Researcher: How does an antibody grip a surface where lysines, an arginine and carboxylates crowd around a few hydrophobic side chains and a loop's exposed backbone? That is the problem on this AsnC/Lrp ligand binding domain-containing protein from Sulfolobales.

The target is MPVKAYILVVTAVGKETDVANSIKRINGVKEANPVYGEYDVVAEIVTDSLDELNKVISQIRKDPSILRTVTLIVM

The starting Fv is VH: EVQLLESGGGLVQPGGSLRLSCAASGFTISSYYMMWVRQAPGKGLEWVSSINRYDGSTFYADTVKGRFTISRDNSKNTLYLQMNSLRAEDTAVYYCARVDSGGLFALDYWGQGTLVTVSS VL: QSALTQPASVSGSPGQSITISCTGTSSDVEDLDFVSWYQQHPGKAPKLMIYDVSKRPSGVSNRFSGSKSGNTASLTISGLQAEDEADYYCSSDDSGANPVFGTGTKVTVL

Modelled complex:
């Protein structure tokens, strides 16, 4: 069964588009968009397992322009 | 069995254009993250371009951005690299490669490569 | 563009173990969480030997093993054989999720 999650990202000022583009490069990311509001980027992730989801999240968090993230795993 | 077969390489003058093809068999190309990787004679491997399996978003190394375009034709199960404004430093063997579905950037299958020579 | 440094060459005698290092050399490539290793014989395409630091694809000999410590990943070849003579490349990604390859290591079997 595929695993689906949304990740909400807060970035450094002015880095929203760069961070969204970096996230899109990661295998398993279905889409990533800069957004207005409390968060700066929203991404949709689809992987084959929770282990693979954790790899994607770990890669996202390597970016020093990311200040915090919230991961919402779809039930 | 998974196979990737590149074609379209050859000799071209600086400023010229060339289109590489990569025919995939044994899997559906649109289901995988795909890349072009090149290797200049006697040199190491260099990532050139990628295409996302989901929305078809494309990515390029800074050295080729604006000159090269990756694309795919799902009906032909084929990946392409359109190379414009070619330079001597683009001389290399060009490989297409598939990213493993469980890995981030693990290239589990590679074609045999096609040689592009840019020389006056 | 390489931010991953490897020794230019490593040699060993048949039956010995050798280790190839791969070191992140920029702030963008320090974690090495998802390192892959490729073997390339002359005139051939690269072959994936290790992914996710230490995992072997089906069909790859258990003589090949991977590990990491800090910003250095290592490929170890035990029971060195003549067919192991090849070029070896590590790969990872930088903080912008750009794929990067190491500088390459020529392995010679003496």
């Amino acid at each position: 069964m595929p695993v689906k999650a949304y990740i909400l990202v807060v970035t450094a000022v002015g880095k929203e588009t760069d961070v969204a583009n970096s996230i899109k490069r990661i295998n398993g990311v279905k889409e990533a968009n800069p957004v207005y509001g409390e968060y700066d980027v929203v991404a949709e992730i689809v992987t084959d397992s929770l282990d693979e989801l954790n790899k994607v999240i770990s890669q996202i968090r390597k970016d020093p322009s990311i200040l915090r993230t919230v991961t919402l795993i779809v039930m | 069995e998974v196979q990737l077969l590149e074609s379209g390489g050859g000799l071209v003058q600086p400023g010229g254009s060339l289109r590489l093809s990569c025919a995939a068999s044994g899997f559906t190309i649109s289901s995988y993250y795909m890349m072009w990787v090149r290797q200049a004679p006697g040199k190491g491997l260099e990532w050139v371009s990628s295409i996302n399996r989901y929305d078809g978003s494309t990515f390029y190394a800074d050295t080729v951005k604006g000159r090269f375009t990756i694309s795919r034709d799902n009906s032909k199960n084929t990946l392409y690299l359109q190379m414009n404004s070619l330079r001597a430093e683009d001389t290399a063997v060009y490989y297409c490669a598939r990213v493993d579905s469980g890995g981030l950037f693990a290239l589990d299958y590679w074609g045999q490569g096609t040689l592009v020579t840019v020389s006056s | 563009q390489s931010a991953l440094t490897q020794p230019a060459s490593v040699s060993g005698s048949p039956g010995q173990s050798i280790t190839i290092s791969c070191t992140g050399t920029s702030s963008d490539v320090e974690d090495l969480d998802f390192v892959s290793w490729y073997q390339q014989h002359p005139g051939k395409a690269p072959k994936l030997m290790i992914y996710d630091v230490s995992k072997r694809p089906s069909g790859v000999s258990n003589r090949f093993s991977g590990s990491k410590s800090g910003n250095t990943a290592s490929l170890t070849i035990s029971g060195l054989q003549a067919e192991d003579e090849a070029d070896y490349y590590c790969s990872s990604d930088d903080s912008g999720a750009n794929p990067v390859f190491g500088t390459g290591t020529k392995v010679t079997v003496l």

Modeller: Every structure and outcome here comes from a prediction model, not from measurement. Numbering is sequential along each chain; H: and L: mark the antibody's heavy and light chains, and target residues have no prefix. The heavy chain starts out covering Lys24 to Lys30, while CDR-H3 and the light chain meet the helix bearing Lys55 and Gln59. The best design so far serves as each trial's parent.

Researcher: What does H:Leu104→Ile do in CDR-H3?

Modeller: Predicted affinity is essentially unchanged, so the parent stays. Isoleucine keeps leucine's packing on Lys55 and Val56 but loses Gln59. New light-chain contacts with Lys62 may compensate.

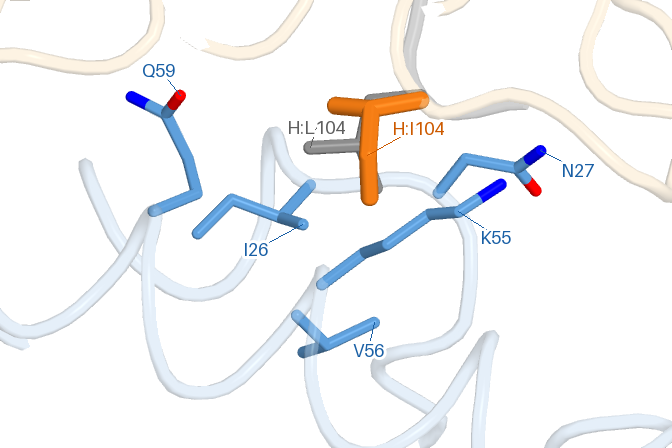
H:Leu104→Ile near Lys55, Val56 and Gln59, with the old side chain gray, the new one orange and target residues blue. Throughout, dashed lines are the polar contacts of just the one model drawn; the description keeps to bonds found in a majority of the models.

Researcher: And H:Phe59→Tyr + L:Phe34→Thr + L:Gly96→Asp?

Modeller: Predicted affinity is lower. H:Tyr59 keeps Arg25 but loses Lys24, and the small L:Thr34 gives up packing on Lys55 and Ser58. L:Asp96 only grazes Arg25. Reduced packing is a plausible cause, though no single mutation can be blamed.

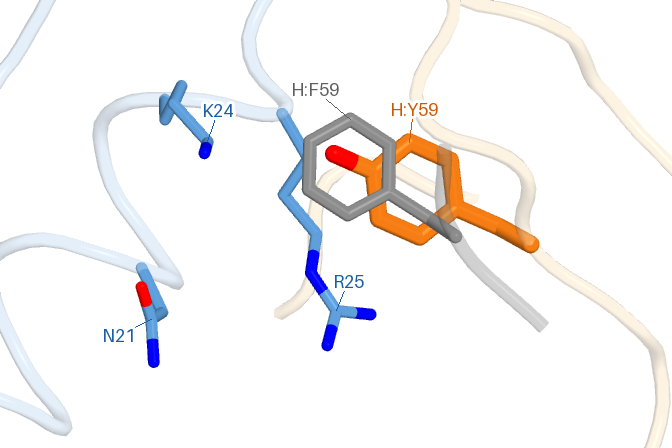
H:Phe59→Tyr beside Lys24 and Arg25.

Researcher: What about H:Tyr33→Arg + H:Asp55→Glu?

Modeller: Predicted affinity is much lower, and the model cannot place the antibody reliably. In the parent, H:Tyr33 of CDR-H1 packs on Arg25 and Asn27 and hydrogen-bonds to Arg25's backbone, whereas H:Asp55 hardly meets the target. Trading that ring for a positive charge beside Arg25 is the likelier problem.

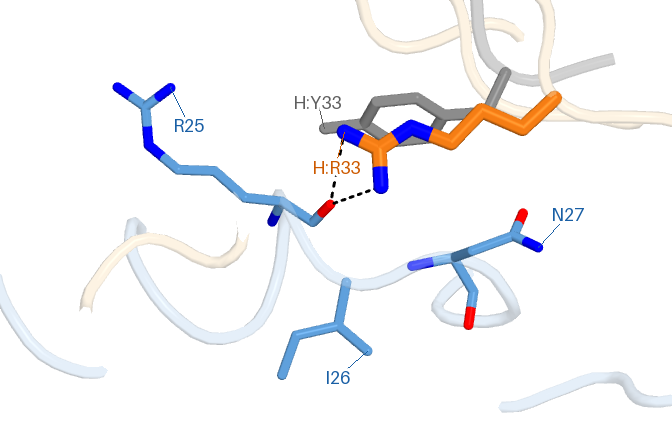
H:Tyr33→Arg beside Arg25, Ile26 and Asn27.

Researcher: How does H:Phe59→Arg + L:Asp94→Glu + L:Gly96→Tyr fare?

Modeller: It gives far lower predicted affinity, with no dependable binding geometry. Arginine might be repelled by Lys24 and Arg25, where phenylalanine packed. The CDR-L3 mutations could also crowd the interface or disturb L:Asp94's backbone hydrogen bond to Gln59.

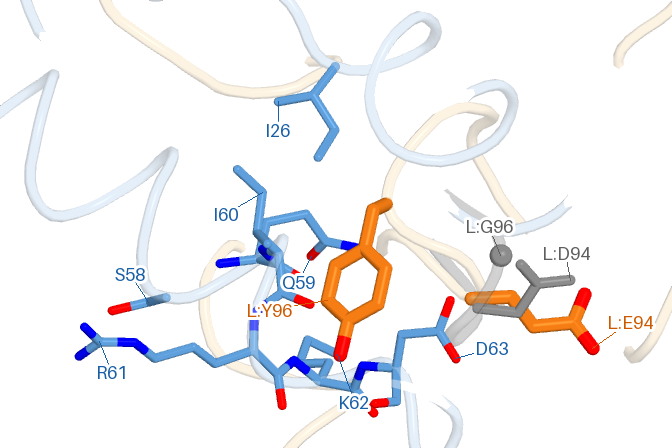
L:Gly96→Tyr + L:Asp94→Glu, overlaid on the parent's pose near Gln59, Lys62 and Asp63.

Researcher: Take H:Arg53→Ala + H:Tyr54→Trp + H:Phe59→Met, all in CDR-H2.

Modeller: Predicted affinity is far lower, and the complex is too uncertain to read. H:Arg53 made only glancing contacts, but H:Tyr54 lay against Gly28, Val29, Lys30 and Val46. Tryptophan may be too large there, and methionine may poorly replace a flat ring.

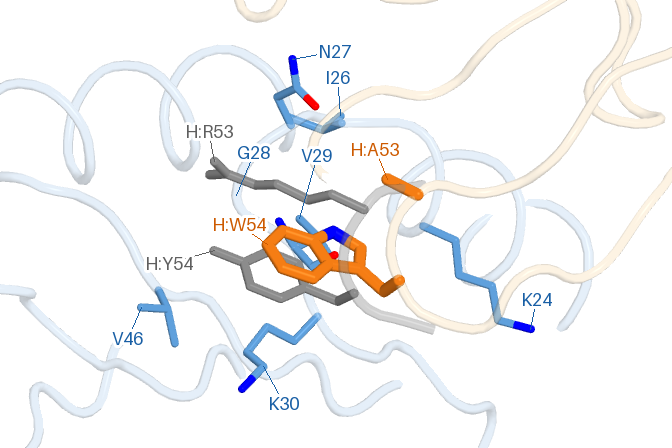
H:Tyr54→Trp + H:Arg53→Ala near Gly28, Val29, Lys30 and Val46.

Researcher: What happens with L:Ala97→Val alone?

Modeller: That lowers predicted affinity. In CDR-L3, alanine packs on both Arg25 and Ile26, while valine retains only Arg25. The space seems to suit a methyl group better than a branched side chain.

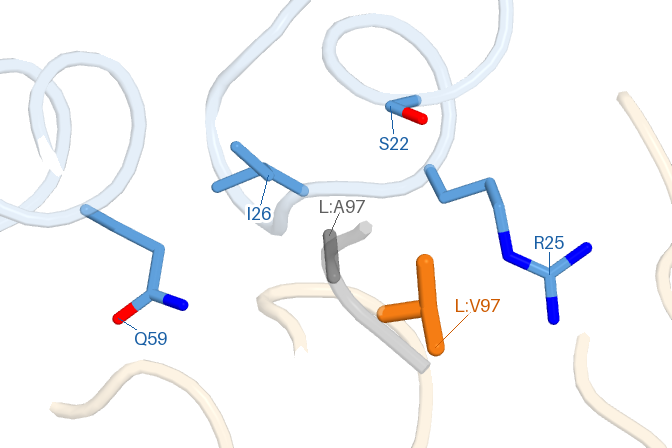
L:Ala97→Val beside Arg25 and Ile26.

Researcher: And H:Arg53→Phe + H:Gly102→Arg + L:Asp31→Asn?

Modeller: Predicted affinity comes out lower, for reasons the contacts leave unclear. H:Arg102 preserves the backbone hydrogen bond to Lys55, and the other two positions remain marginal. Removing a negative charge near Lys62 could contribute.

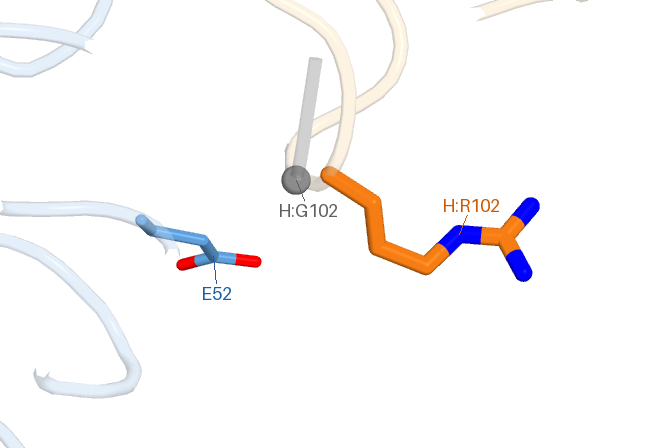
H:Gly102→Arg near Glu52.

Researcher: What comes of H:Asp55→Gln + H:Asp100→Pro + L:Gly96→Lys?

Modeller: Predicted affinity is higher, and this becomes the parent. H:Gln55 packs on Lys30, and L:Lys96 makes a backbone hydrogen bond to Arg25, both replacing faint contacts. H:Asn52 and H:Arg53 gain hydrogen bonds too. Against that, H:Pro100 loses the backbone bond to Asn27, and H:Tyr54 loses packing. Proline may stiffen CDR-H3, but the credit belongs to the set.

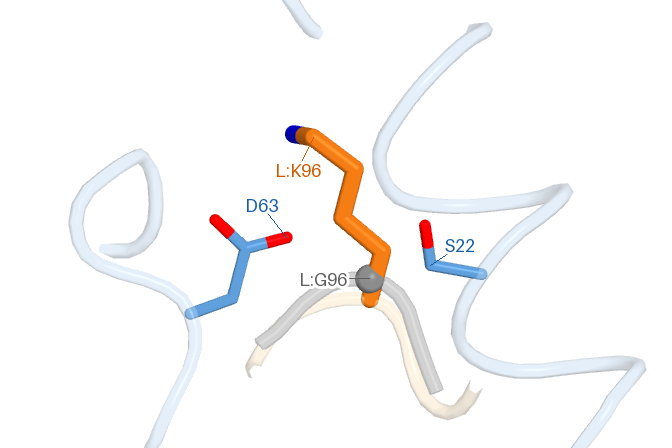
L:Gly96→Lys near Ser22 and Asp63.

Researcher: What about H:Ser101→Asn + L:Lys55→Phe + L:Lys96→Asp?

Modeller: The result is lower predicted affinity. H:Ser101's hydrogen bonds to Asp48 and Glu52 disappear, as does the bond from L:Lys96 to Arg25. L:Phe55 removes a like-charge pairing with the target's Lys55 but makes no lasting contact. The lost bonds probably outweigh that relief.

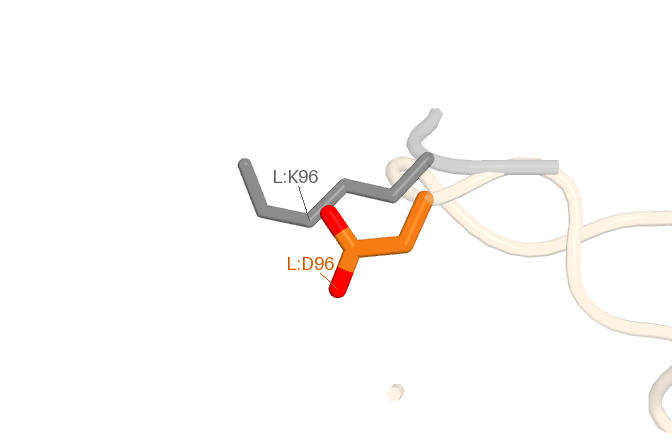
L:Lys96→Asp, with the parent overlaid on the new pose and no target residue near enough to draw.

Researcher: How about H:Phe59→Glu + H:Val99→Glu + L:Asp33→Ile?

Modeller: Predicted affinity is much lower despite some new contacts. H:Glu59 forms a salt bridge with Arg25, H:Glu99 packs on Asn27, and L:Ile33 adds Ser58. However, H:Glu59 loses Lys24, H:Leu104 loses Lys55, and L:Asp52 approaches the like-charged Asp51. Stripping water from two new carboxylates may cost more than one salt bridge repays.

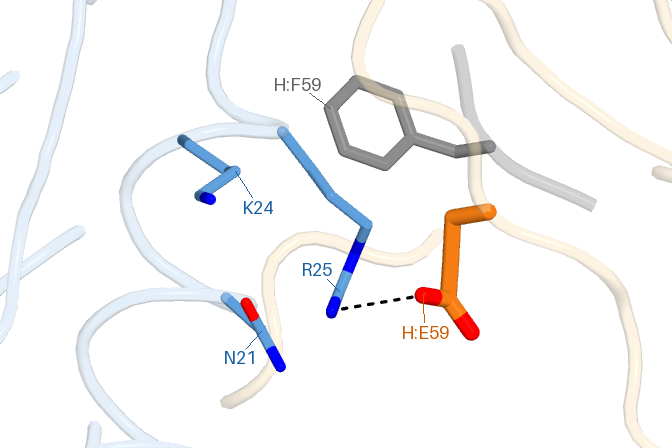
H:Phe59→Glu beside Lys24 and Arg25.

Researcher: What does H:Tyr54→Phe do?

Modeller: It yields higher predicted affinity and is carried forward. The parent's tyrosine has no stable contact, whereas phenylalanine packs on Gly28, Val29, Lys30 and Val46, although three hydrogen bonds are lost elsewhere. Tyrosine occupied this patch in the starting design, so dropping the hydroxyl seems to help the ring settle in this particular parent.

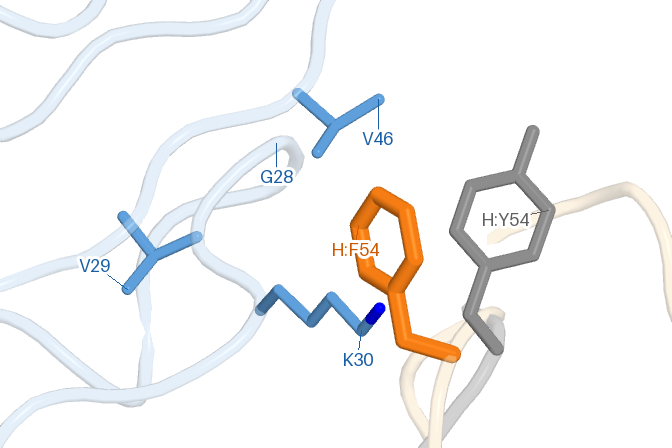
H:Tyr54→Phe against Gly28, Val29, Lys30 and Val46.

Researcher: And H:Gln55→Phe + L:Asp31→Gln?

Modeller: Predicted affinity is far lower. H:Phe55 packs on Lys30 and Glu31, which glutamine only brushed in this parent, while L:Gln31 loses the backbone hydrogen bond to Lys62. The contacts hardly explain so large a drop, though a ring might shield those charges from water without satisfying them.

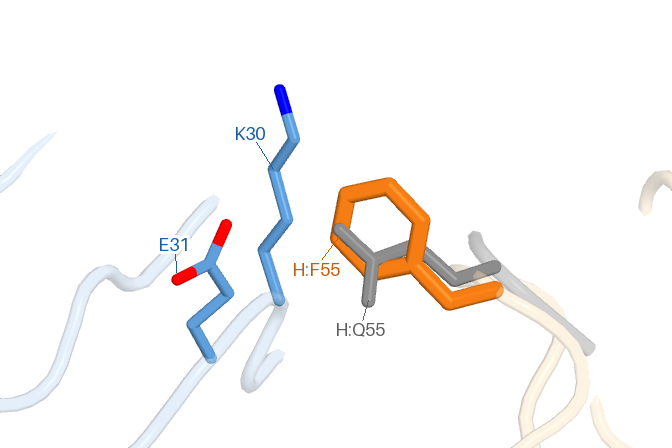
H:Gln55→Phe beside Lys30 and Glu31.

Researcher: How does H:Leu104→Asp turn out?

Modeller: Lower in predicted affinity. Leucine packs on Asn27, Lys55 and Val56, while aspartate merely skims Asn27. Since isoleucine was tolerated, this position appears to need hydrophobic bulk, even beside a lysine.

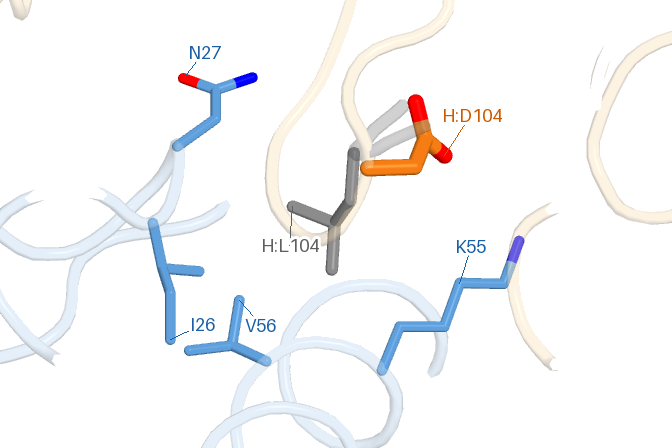
H:Leu104→Asp near Asn27, Lys55 and Val56.

Researcher: What about H:Asn52→Asp + L:Phe34→Gln?

Modeller: Predicted affinity is higher, making this the parent. H:Asp52 turns a faint contact with Lys24 into a salt bridge. L:Gln34 keeps Lys55 but gives up Ser58 and Lys62. CDR-H3 rearranges its backbone bonds to Asn27 and gains one to Glu52, while H:Leu104 loses packing on Asn27 and Val56. The salt bridge is an appealing explanation, but neither mutation appears alone.

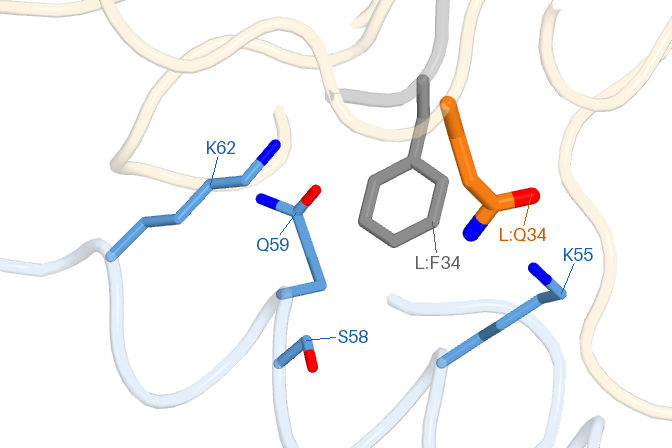
L:Phe34→Gln near Lys55, Ser58 and Lys62.

Researcher: And H:Gly102→Gln + L:Asp52→Asn + L:Ala97→Asp?

Modeller: Predicted affinity is much lower, and no trustworthy pose emerges. The mutations remove L:Asp52's salt bridge to Lys55, put a charge where alanine packed on Ile26, and enlarge a glycine whose backbone bonded to Asn27. Any of these could be responsible.

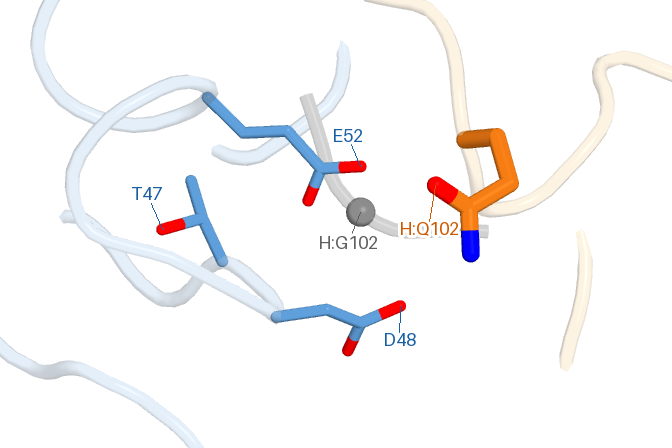
H:Gly102→Gln, overlaid on the parent's pose near Thr47, Asp48 and Glu52.

Researcher: What happens with H:Pro100→Thr + L:Asp31→Glu + L:Asn98→Tyr?

Modeller: The set has lower predicted affinity. Each position loses a hydrogen bond: H:Pro100's backbone to Asn27, L:Asp31's backbone to Lys62, and L:Asn98 to Arg25. Neighbouring CDR-H3 contacts also vanish, suggesting that proline helps hold the loop's shape.

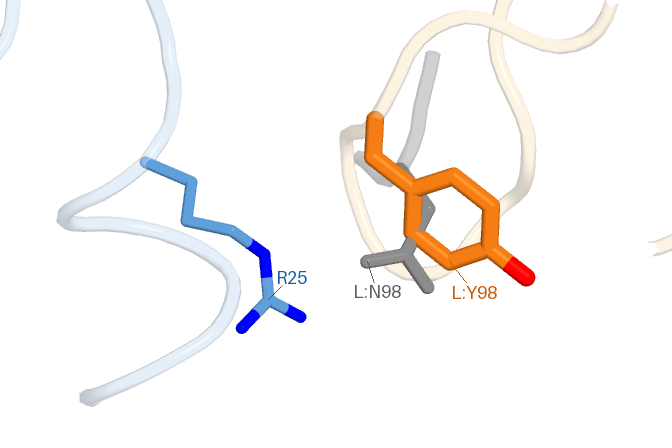
L:Asn98→Tyr near Arg25.

Researcher: Which design is best overall?

Modeller: The one carrying H:Asn52→Asp + H:Tyr54→Phe + H:Asp55→Gln + H:Asp100→Pro + L:Phe34→Gln + L:Gly96→Lys. Its predicted affinity is far higher than the starting design's, and its interface is confidently modelled.

Its sequence is VH: EVQLLESGGGLVQPGGSLRLSCAASGFTISSYYMMWVRQAPGKGLEWVSSIDRFQGSTFYADTVKGRFTISRDNSKNTLYLQMNSLRAEDTAVYYCARVPSGGLFALDYWGQGTLVTVSS VL: QSALTQPASVSGSPGQSITISCTGTSSDVEDLDQVSWYQQHPGKAPKLMIYDVSKRPSGVSNRFSGSKSGNTASLTISGLQAEDEADYYCSSDDSKANPVFGTGTKVTVL

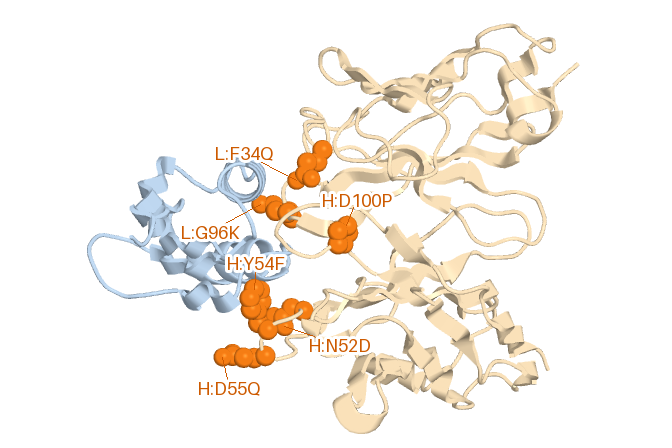
The final complex, with the target pale blue, the binder pale orange and side chains that differ from the start as orange spheres.

Researcher: So what does this target want from a binder?

Modeller: The predictions favor aromatic rings along the Lys24 to Lys30 stretch: H:Tyr33 on Arg25 and Asn27, H:Phe59 on Lys24 and Arg25, and H:Phe54 on the patch around Val29 and Val46. They favor a small L:Ala97 against Ile26, hydrophobic bulk at H:Leu104, and a CDR-H3 whose backbone bonds to Asn27.

Around that core, the best design pairs H:Asp52 with Lys24, L:Asp52 with Lys55, L:Asp33 with Lys62 and L:Lys96 with Asp63. Polar H:Gln55, H:Ser101 and L:Asn98 hydrogen-bond to Glu31, Asp48 and Arg25, respectively.

The predictions argue against enlarging L:Ala97 or putting a carboxylate in place of H:Leu104. With less certainty, because those mutations came in groups, they also discourage swapping the rings for charges, enlarging H:Gly102, or replacing L:Asp31 beside Lys62.